# A nanobody against the hydrolase Cof

The target was Cof, a hydrolase from Bacillales, and the sequence used may represent just one domain of the protein. The site combined several polar, acidic loops with a helix and neighbouring strands.

Target sequence: MINTRRMIFFDVDGTLLDQHQRLPSSTKNAIKALQRDGHEIAIASGRSPFMIDDLAEELQIDSYVGFNGQYVILKGELIYHNPIESELLSSFSQFAIGNHHPLVYLNQESMRSNILYHSRIETCIAVLQHEHPKYDPQFHINRKIYQAMLFCTEDEELNYRNHFKGLEFVRWHPYAMDVLPAGGSKAIGIAQLIAKLGFSPDEVYAFGDNLNDIEMFRYVGNSVAMGNSPVSLKRLAQFVTTDVDQDGIANGLRMMGLIL

Starting nanobody: QVQLQESGGGLVQPGGSLRLSCAASGSSISDNEVGWYRQAPGKQREPVAISARFGTTEYAEPVKGRFTISRDNAQNKVYLQMNSLKPEDTAVYYCWLTRYFYRQLSWGQGTQVTVSS

This is the structural model for those sequences.
């Protein structure tokens, strides 16, 4: 058999990492086997790059799609990004300040708050096992910002969605929404990466487990849904593997003939 | 899919006690932040209690010292022990669970608590 070089993308949460944020040993071993065979591997995630770094280092993966397609690294080099537009970010920031709603700004390296302390920030950020972000109200000045967190309740959410059509607002906590550039997709980031490497979509495999993987699955030639996926994603995928904590990555790669 | 099912509501006299329970499926509470909100008739929803992943708790001022949030990670359940209940505590009580990396906030269907003589 000719060992044809392929491109494989892996989602993180619910795909590489289990529900406890742990990397199963079978997954790590399967990734190493792919690398020994000379395949190209990348992470495709909604996470910020600084939340991917430790996993990427452990798996020796140096290419990724972060911020849900808005920040793309190929072998350590930034090849594509789509930050929040500076004027839009400034207008949004002033609107939030006027409403007394605190912000946290995120770039590829860190997060910073626009207020010294706020209990809602501390409470929400504890979900990440992170202390209150350091104060830097000018962090977004002369830096590219790819995401913010807006700290308001549903009742205080008022006209943000109507005022700022260029932004996407996604509530994940009673006190907090993520704020992203509109139109992000893992598929956009994947397309950027494979164009540079010279792969066609038919040569590309993608593993995922959630609804932000739909566009990726429609784009790649070989889509694999984890067993822990919603039914709608499983129906869309070409293949379904076992759960993330039931050797899903290793089983899926064997099913595809990519490892023994 | 995360699903949350509240129970334990009912009618109770002022000064009484109730214990609400929230059973979670589709995600582990041990790895997530969970909490309780309430909505009184004609009012906006308001926070009641939060249990952070590592046991830190936070309470709304009107319920401090009377309510206690707790977890049973083995049974994947969250509890709200409500003591010294007042008519002002009458509301539908909702549990919630957040999964940051899925950008997801999940709510239960609610359970009615009525404090009346």
């Amino acid at each position: 058999m000719i060992n044809t070089r392929r491109m494989i993308f892996f989602d993180v949460d619910g795909t590489l990492l289990d529900q406890h944020q742990r990397l199963p040993s079978s997954t790590k071993n399967a990734i190493k086997a792919l690398q020994r065979d000379g395949h190209e591997i990348a992470i495709a995630s909604g996470r910020s790059p600084f939340m991917i770094d430790d996993l990427a280092e452990e798996l020796q993966i140096d290419s990724y799609v972060g911020f849900n397609g808005q920040y793309v690294i190929l072998k350590g080099e930034l090849i594509y990004h789509n930050p929040i537009e500076s004027e839009l970010l400034s207008s949004f920031s002033q609107f939030a300040i006027g409403n007394h709603h605190p912000l946290v700004y995120l770039n590829q390296e860190s997060m910073r708050s626009n207020i010294l302390y706020h209990s809602r920030i501390e409470t929400c950020i504890a979900v990440l096992q992170h202390e209150h972000p350091k104060y830097d109200p000018q962090f977004h000045i002369n830096r590219k910002i790819y995401q913010a967190m807006l700290f308001c309740t549903e009742d205080e959410e008022l006209n943000y969605r109507n005022h700022f059509k260029g932004l996407e607002f996604v509530r994940w906590h009673p006190y907090a929404m993520d704020v992203l550039p509109a139109g992000g997709s893992k598929a956009i980031g994947i397309a950027q990466l494979i164009a540079k490497l010279g792969f066609s979509p038919d040569e590309v495999y993608a593993f995922g487990d959630n609804l932000n993987d739909i566009e990726m699955f429609r784009y790649v030639g070989n889509s694999v849904a984890m067993g822990n996926s919603p039914v709608s994603l499983k129906r869309l995928a070409q293949f379904v593997t076992t759960d993330v904590d039931q050797d899903g990555i290793a089983n899926g790669l064997r099913m595809m003939g990519l490892i023994l | 899919q995360v699903q949350l099912q509240e129970s334990g509501g009912g009618l109770v006299q002022p000064g009484g006690s109730l214990r609400l329970s929230c059973a979670a499926s589709g995600s582990s509470i041990s790895d997530n932040e969970v909490g309780w909100y309430r909505q009184a008739p004609g009012k906006q929803r308001e926070p009641v209690a939060i249990s952070a992943r590592f046991g830190t708790t936070e309470y709304a001022e009107p319920v401090k010292g009377r309510f206690t949030i707790s977890r049973d990670n083995a049974q994947n359940k969250v509890y709200l022990q409500m003591n010294s209940l007042k008519p002002e505590d009458t509301a539908v009580y909702y549990c919630w669970l957040t999964r940051y990396f899925y950008r997801q906030l999940s709510w239960g269907q609610g359970t009615q608590v009525t404090v009346s003589s």

All structures and binding effects here are model predictions, and experiments could show something different. Numbering runs sequentially along each chain and follows no antibody scheme. Substitutions always refer to the nanobody, and each design was built on, and compared with, the running best.

## CDR3 and the flanking loops

Design 1, E33Q + T98V + F101Q, was a much poorer predicted binder than the start. In CDR1, Gln33 kept the glutamate's contacts with target Val127 and His173 and added a hydrogen bond to the Thr123 backbone. In CDR3, Val98 had no hydroxyl to continue threonine's hydrogen bond to the target's Trp172 backbone. Phe101 had rested against target Asp13, Gln21, Arg47 and Leu128, whereas glutamine reached only Gln21 and Leu128. Losing that broad aromatic face may have mattered, though no substitution was isolated.

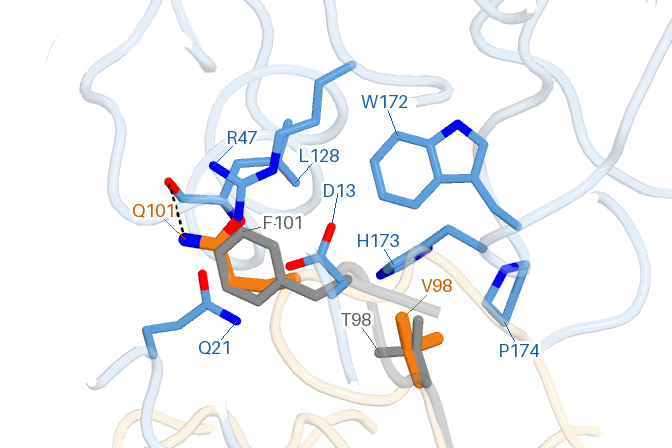
F101Q and T98V near target Arg47, Leu128 and Trp172, with the old binder laid onto the new pose; old side chains are gray, new ones orange and target residues blue. In every panel, a dashed line is a polar contact in that particular model; a bond that most other predictions lack is treated as absent in the text.

Design 2, F54R + R103K, was predicted to impair binding severely. Phe54 in CDR2 had leaned on target Gln129, which arginine only grazed. Arg103 had hydrogen-bonded to the target's Gln147 and Gly46 backbone, lain against Val170 and Leu180, and formed a salt bridge with Asp178. Lysine kept the salt bridge but settled against Leu128 and Trp172, while the nanobody's Tyr100 left target Met149 and Trp172. This rearrangement could have been costly, but could not be pinned on either substitution.

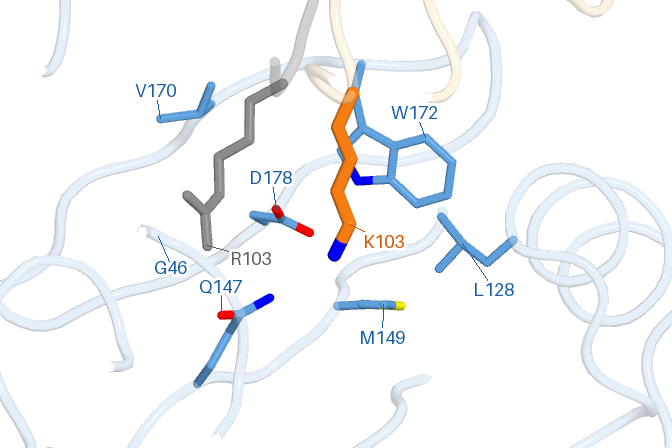
R103K among target Gly46, Gln147, Trp172 and Asp178.

With design 3, F54L + T98V + Y102V, predicted binding was essentially unchanged, and the start remained the running best. Leu54 made no lasting contact, and Val98 swapped the backbone hydrogen bond for packing on target Val127 and His173. Tyr102 had hydrogen-bonded to the target's Asp13 backbone and Asp209 and touched Asn210; valine retained only packing on Asp13. The pose shifted, bringing the nanobody's Gln1 and Pro47 against target Pro230 and Thr153, respectively, which perhaps offset the losses.

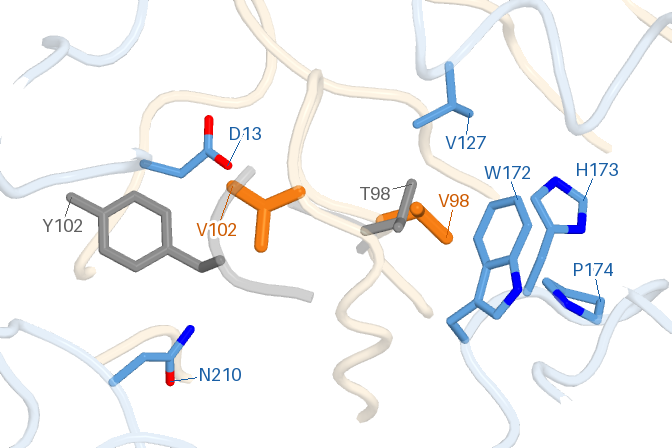
Y102V and T98V near target Asp13, Val127 and His173, with the old binder laid onto the new pose.

Design 4, I50V + Y102L, gave a far poorer predicted binder. Val50 in CDR2 covered target Thr123 and Tyr175 as isoleucine had. Leu102 touched only Asp13, losing tyrosine's hydrogen bonds. That was a plausible cost, although design 3 had absorbed a similar loss in a shifted pose.

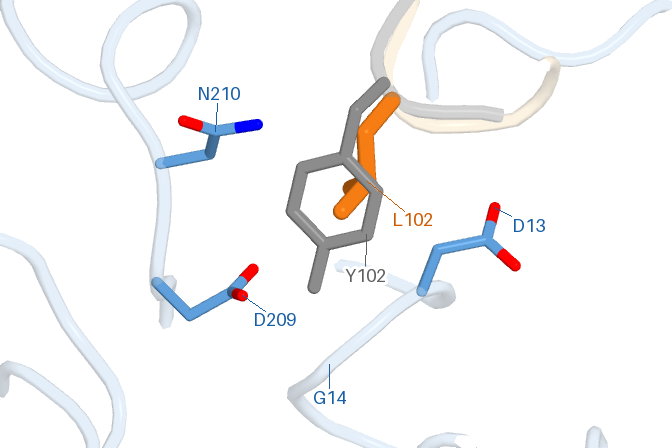
Y102L beside target Asp13, Asp209 and Asn210.

## CDR1 and the target helix

Design 5, S28N + E33Y, was predicted to impair binding greatly. Ser28 had made no stable contact, while Glu33 had fitted against target Val127 and His173. A bulky ring may have crowded that spot, but the complex could not be modelled reliably enough to tell.

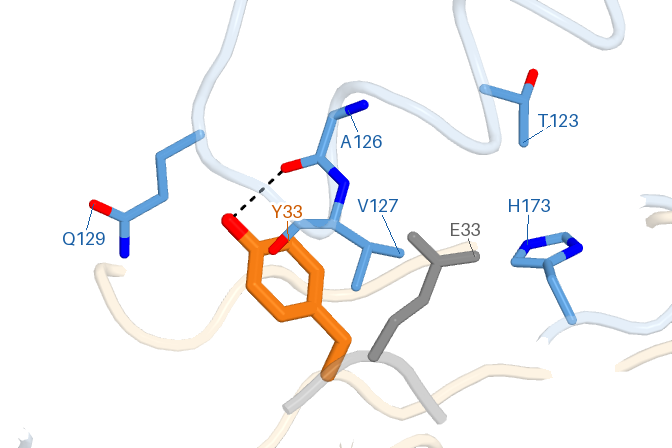
E33Y near target Thr123, Val127 and His173.

Design 6, E33I + Y102H + L105N, was also a much poorer predicted binder. Ile33 kept the packing on target Val127 but could not hydrogen-bond to His173. His102 preserved hydrogen bonds to the Asp13 backbone and Asp209. In CDR3, Leu105 had stretched along target Arg171, Trp172, His173 and Pro174, and asparagine offered only a hydrogen bond to the Arg171 backbone. The pose moved, possibly because that nonpolar cover was gone.

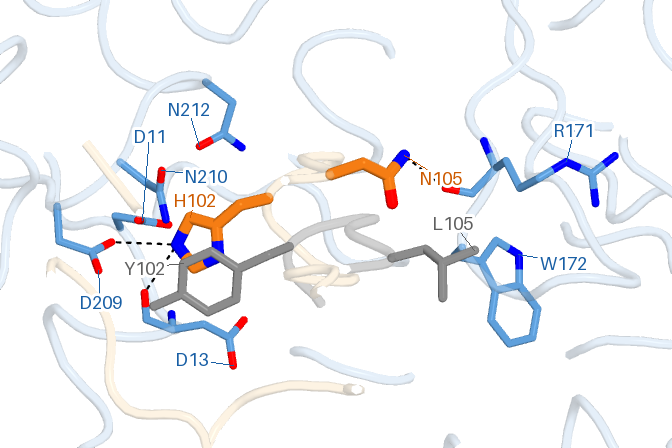
Y102H and L105N with target Asp13, Asp209, Arg171 and Trp172.

## The CDR3 side chains

Predicted binding was heavily impaired in design 7, Y100S + Y102R + L105F. Tyr100 had packed against target Leu128, Met149 and Trp172 and hydrogen-bonded to Gln147, a span too great for serine. The substitutions also put a charge in place of the Tyr102 ring and a rigid ring in place of Leu105. No dependable pose emerged to show which mattered.

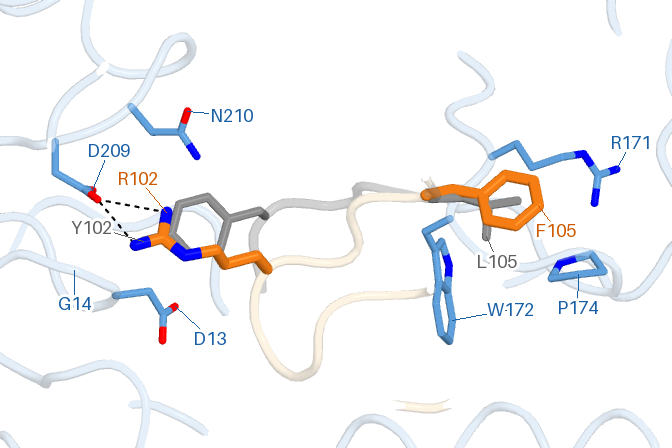
L105F and Y102R near target Trp172, Pro174, Asp13 and Asp209.

Design 8, T98N + Y100F + R103K, looked milder chemically but was a far poorer predicted binder. It altered the nanobody's hydrogen-bonding partners for the target's Trp172 backbone and Gln147 all at once. Disrupting that network was a possible cause, but the pose was too uncertain to confirm it.

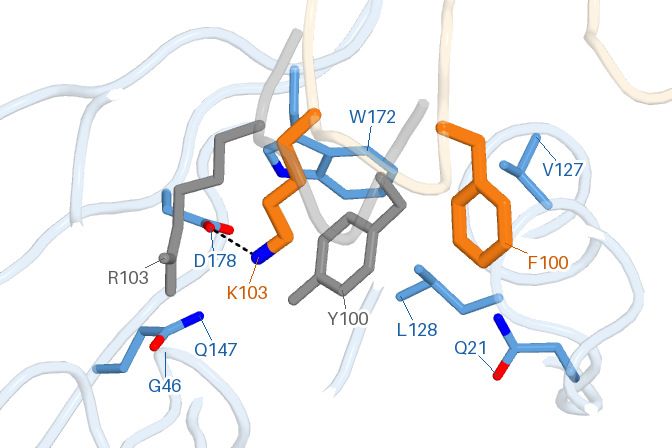
Y100F and R103K near target Gln147, Trp172 and Asp178.

Design 9, R53L + Y102V, was predicted to impair binding sharply. Arg53 in CDR2 had only brushed target His20 and Gln129, and leucine made no lasting contact. Val102 touched Asn210 but lacked tyrosine's hydrogen bonds, and the framework's Trp107 left target Pro174. Unlike design 3, this one gained no contacts elsewhere, which may explain the difference.

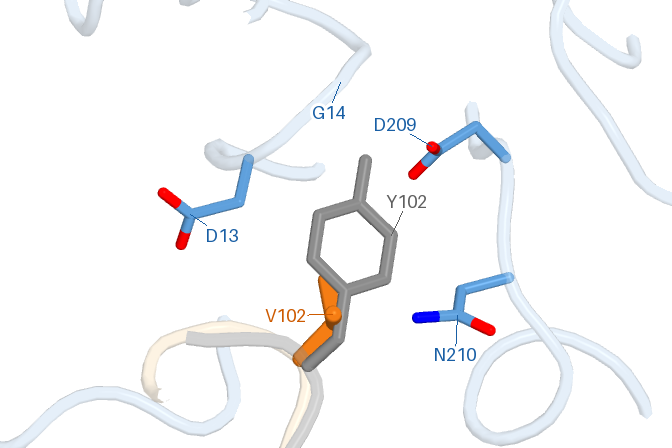
Y102V beside target Asp13, Asp209 and Asn210.

Design 10, E33Q + R103K, was a better predicted binder and became the running best. Gln33 again added a hydrogen bond to the target's Thr123 backbone while holding Val127 and His173, presumably because an amide can donate where a carboxylate cannot. Lys103 gave up arginine's hydrogen bonds but kept the Asp178 salt bridge and, this time, the Val170 contact. The nanobody's Tyr100 stayed on Met149 and Trp172 and gained Val127. Both substitutions had appeared in poorer designs, so their companions evidently mattered.

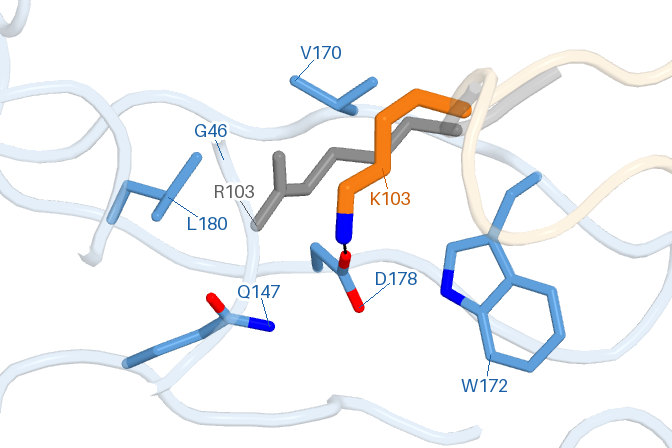
R103K with target Gln147, Val170 and Asp178.

## CDR1, CDR2 and the rim of the site

Design 11, D31G + I50M + F101P, was predicted to impair binding drastically relative to design 10. Asp31 had hydrogen-bonded to target His20, Ile50 had covered Thr123 and Tyr175, and Phe101 had by now added Met51 to its contacts. Glycine removed a side chain, and proline replaced the aromatic ring while constraining the loop. With no trustworthy pose, these remained only possible explanations.

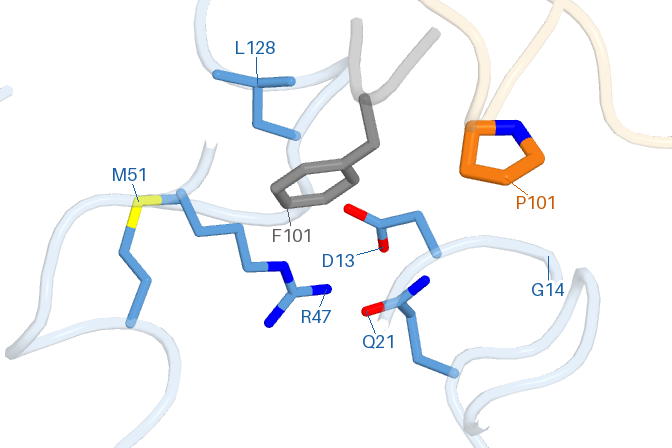
F101P near target Asp13, Arg47, Met51 and Leu128.

Design 12, S30E + R99D, made a poorer predicted binder. Neither position held a stable target contact before or after, so direct contacts did not explain it. The nanobody's Tyr100 did lose target Met149 and Trp172, hinting that the more negative charge indirectly disturbed CDR3.

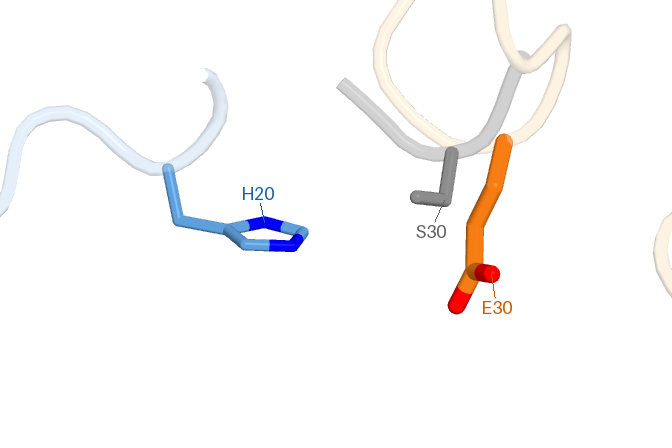
S30E near target His20.

Design 13, A52I + R53T + T56R, was predicted to improve binding and became the running best. Ala52 had made no stable contact, whereas the larger isoleucine packed on target Thr123, taking over from the nanobody's Ile50. Thr53 grazed Ala126 where arginine had grazed Gln129, and Arg56 came lightly against Glu122 and Ala126, which threonine had not. A closer fit to the helix may have helped, but the three substitutions were not separated.

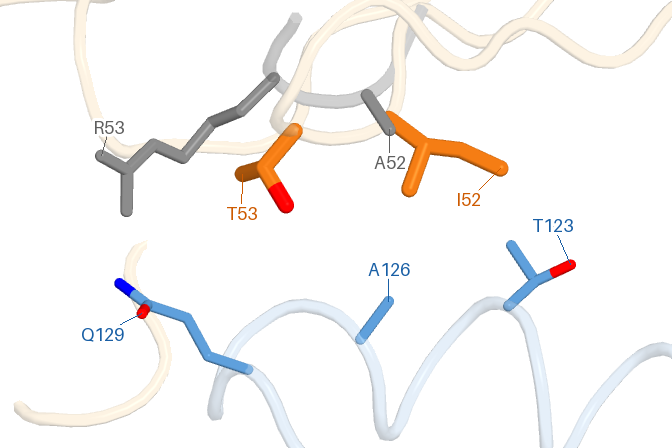
A52I and R53T near target Thr123, Ala126 and Gln129.

Design 14, D31N + F101K, was a poorer predicted binder than design 13. Asn31 lost the hydrogen bond to target His20. Lys101 kept Asp13 and Gln21 but lost Met51 and Leu128, and put its positive charge near Arg47. Lost packing and repulsion probably contributed, and the nanobody's Tyr100 also let go of Gln147.

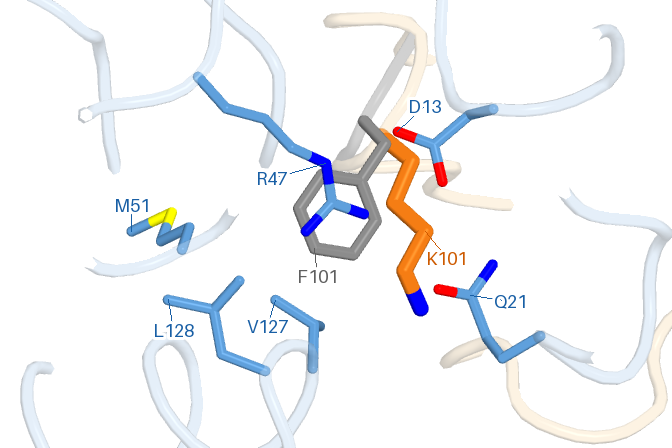
F101K with target Asp13, Gln21, Arg47 and Leu128.

## The whole interface

The overall best was design 13, carrying E33Q + A52I + R53T + T56R + R103K. It was a far better predicted binder than the start, with a confidently modelled interface.

Final nanobody: QVQLQESGGGLVQPGGSLRLSCAASGSSISDNQVGWYRQAPGKQREPVAISITFGRTEYAEPVKGRFTISRDNAQNKVYLQMNSLKPEDTAVYYCWLTRYFYKQLSWGQGTQVTVSS

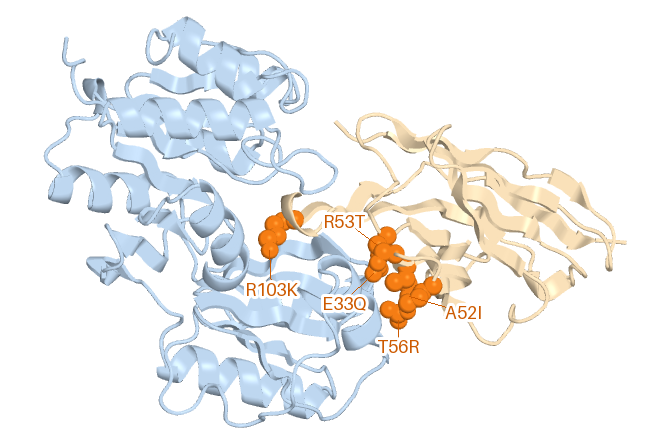
The final complex, with the target pale blue, the nanobody pale orange and side chains that differ from the start as orange spheres.

Every design combined substitutions, so preferences at single positions were inferred. The predictions favored an interface carried by CDR3: Tyr100 against target Met149, Trp172 and Gln147, Phe101 between Arg47 and Leu128, a positive side chain at 103 for Asp178, and nonpolar Leu105 along Arg171 to Pro174. Thr98 and Tyr102 supplied hydrogen bonds, though valines at both were tolerated in one shifted pose.

Around that core, the predictions favored Asp31 for target His20, an amide at 33 for His173 and the Thr123 backbone, and branched hydrophobic residues at 50 and 52 for Tyr175 and Thr123. They argued against replacing the aromatic ring at 101, removing the hydroxyl at 100, placing a bulky or purely nonpolar residue at 33, and making 30 and 99 acidic together.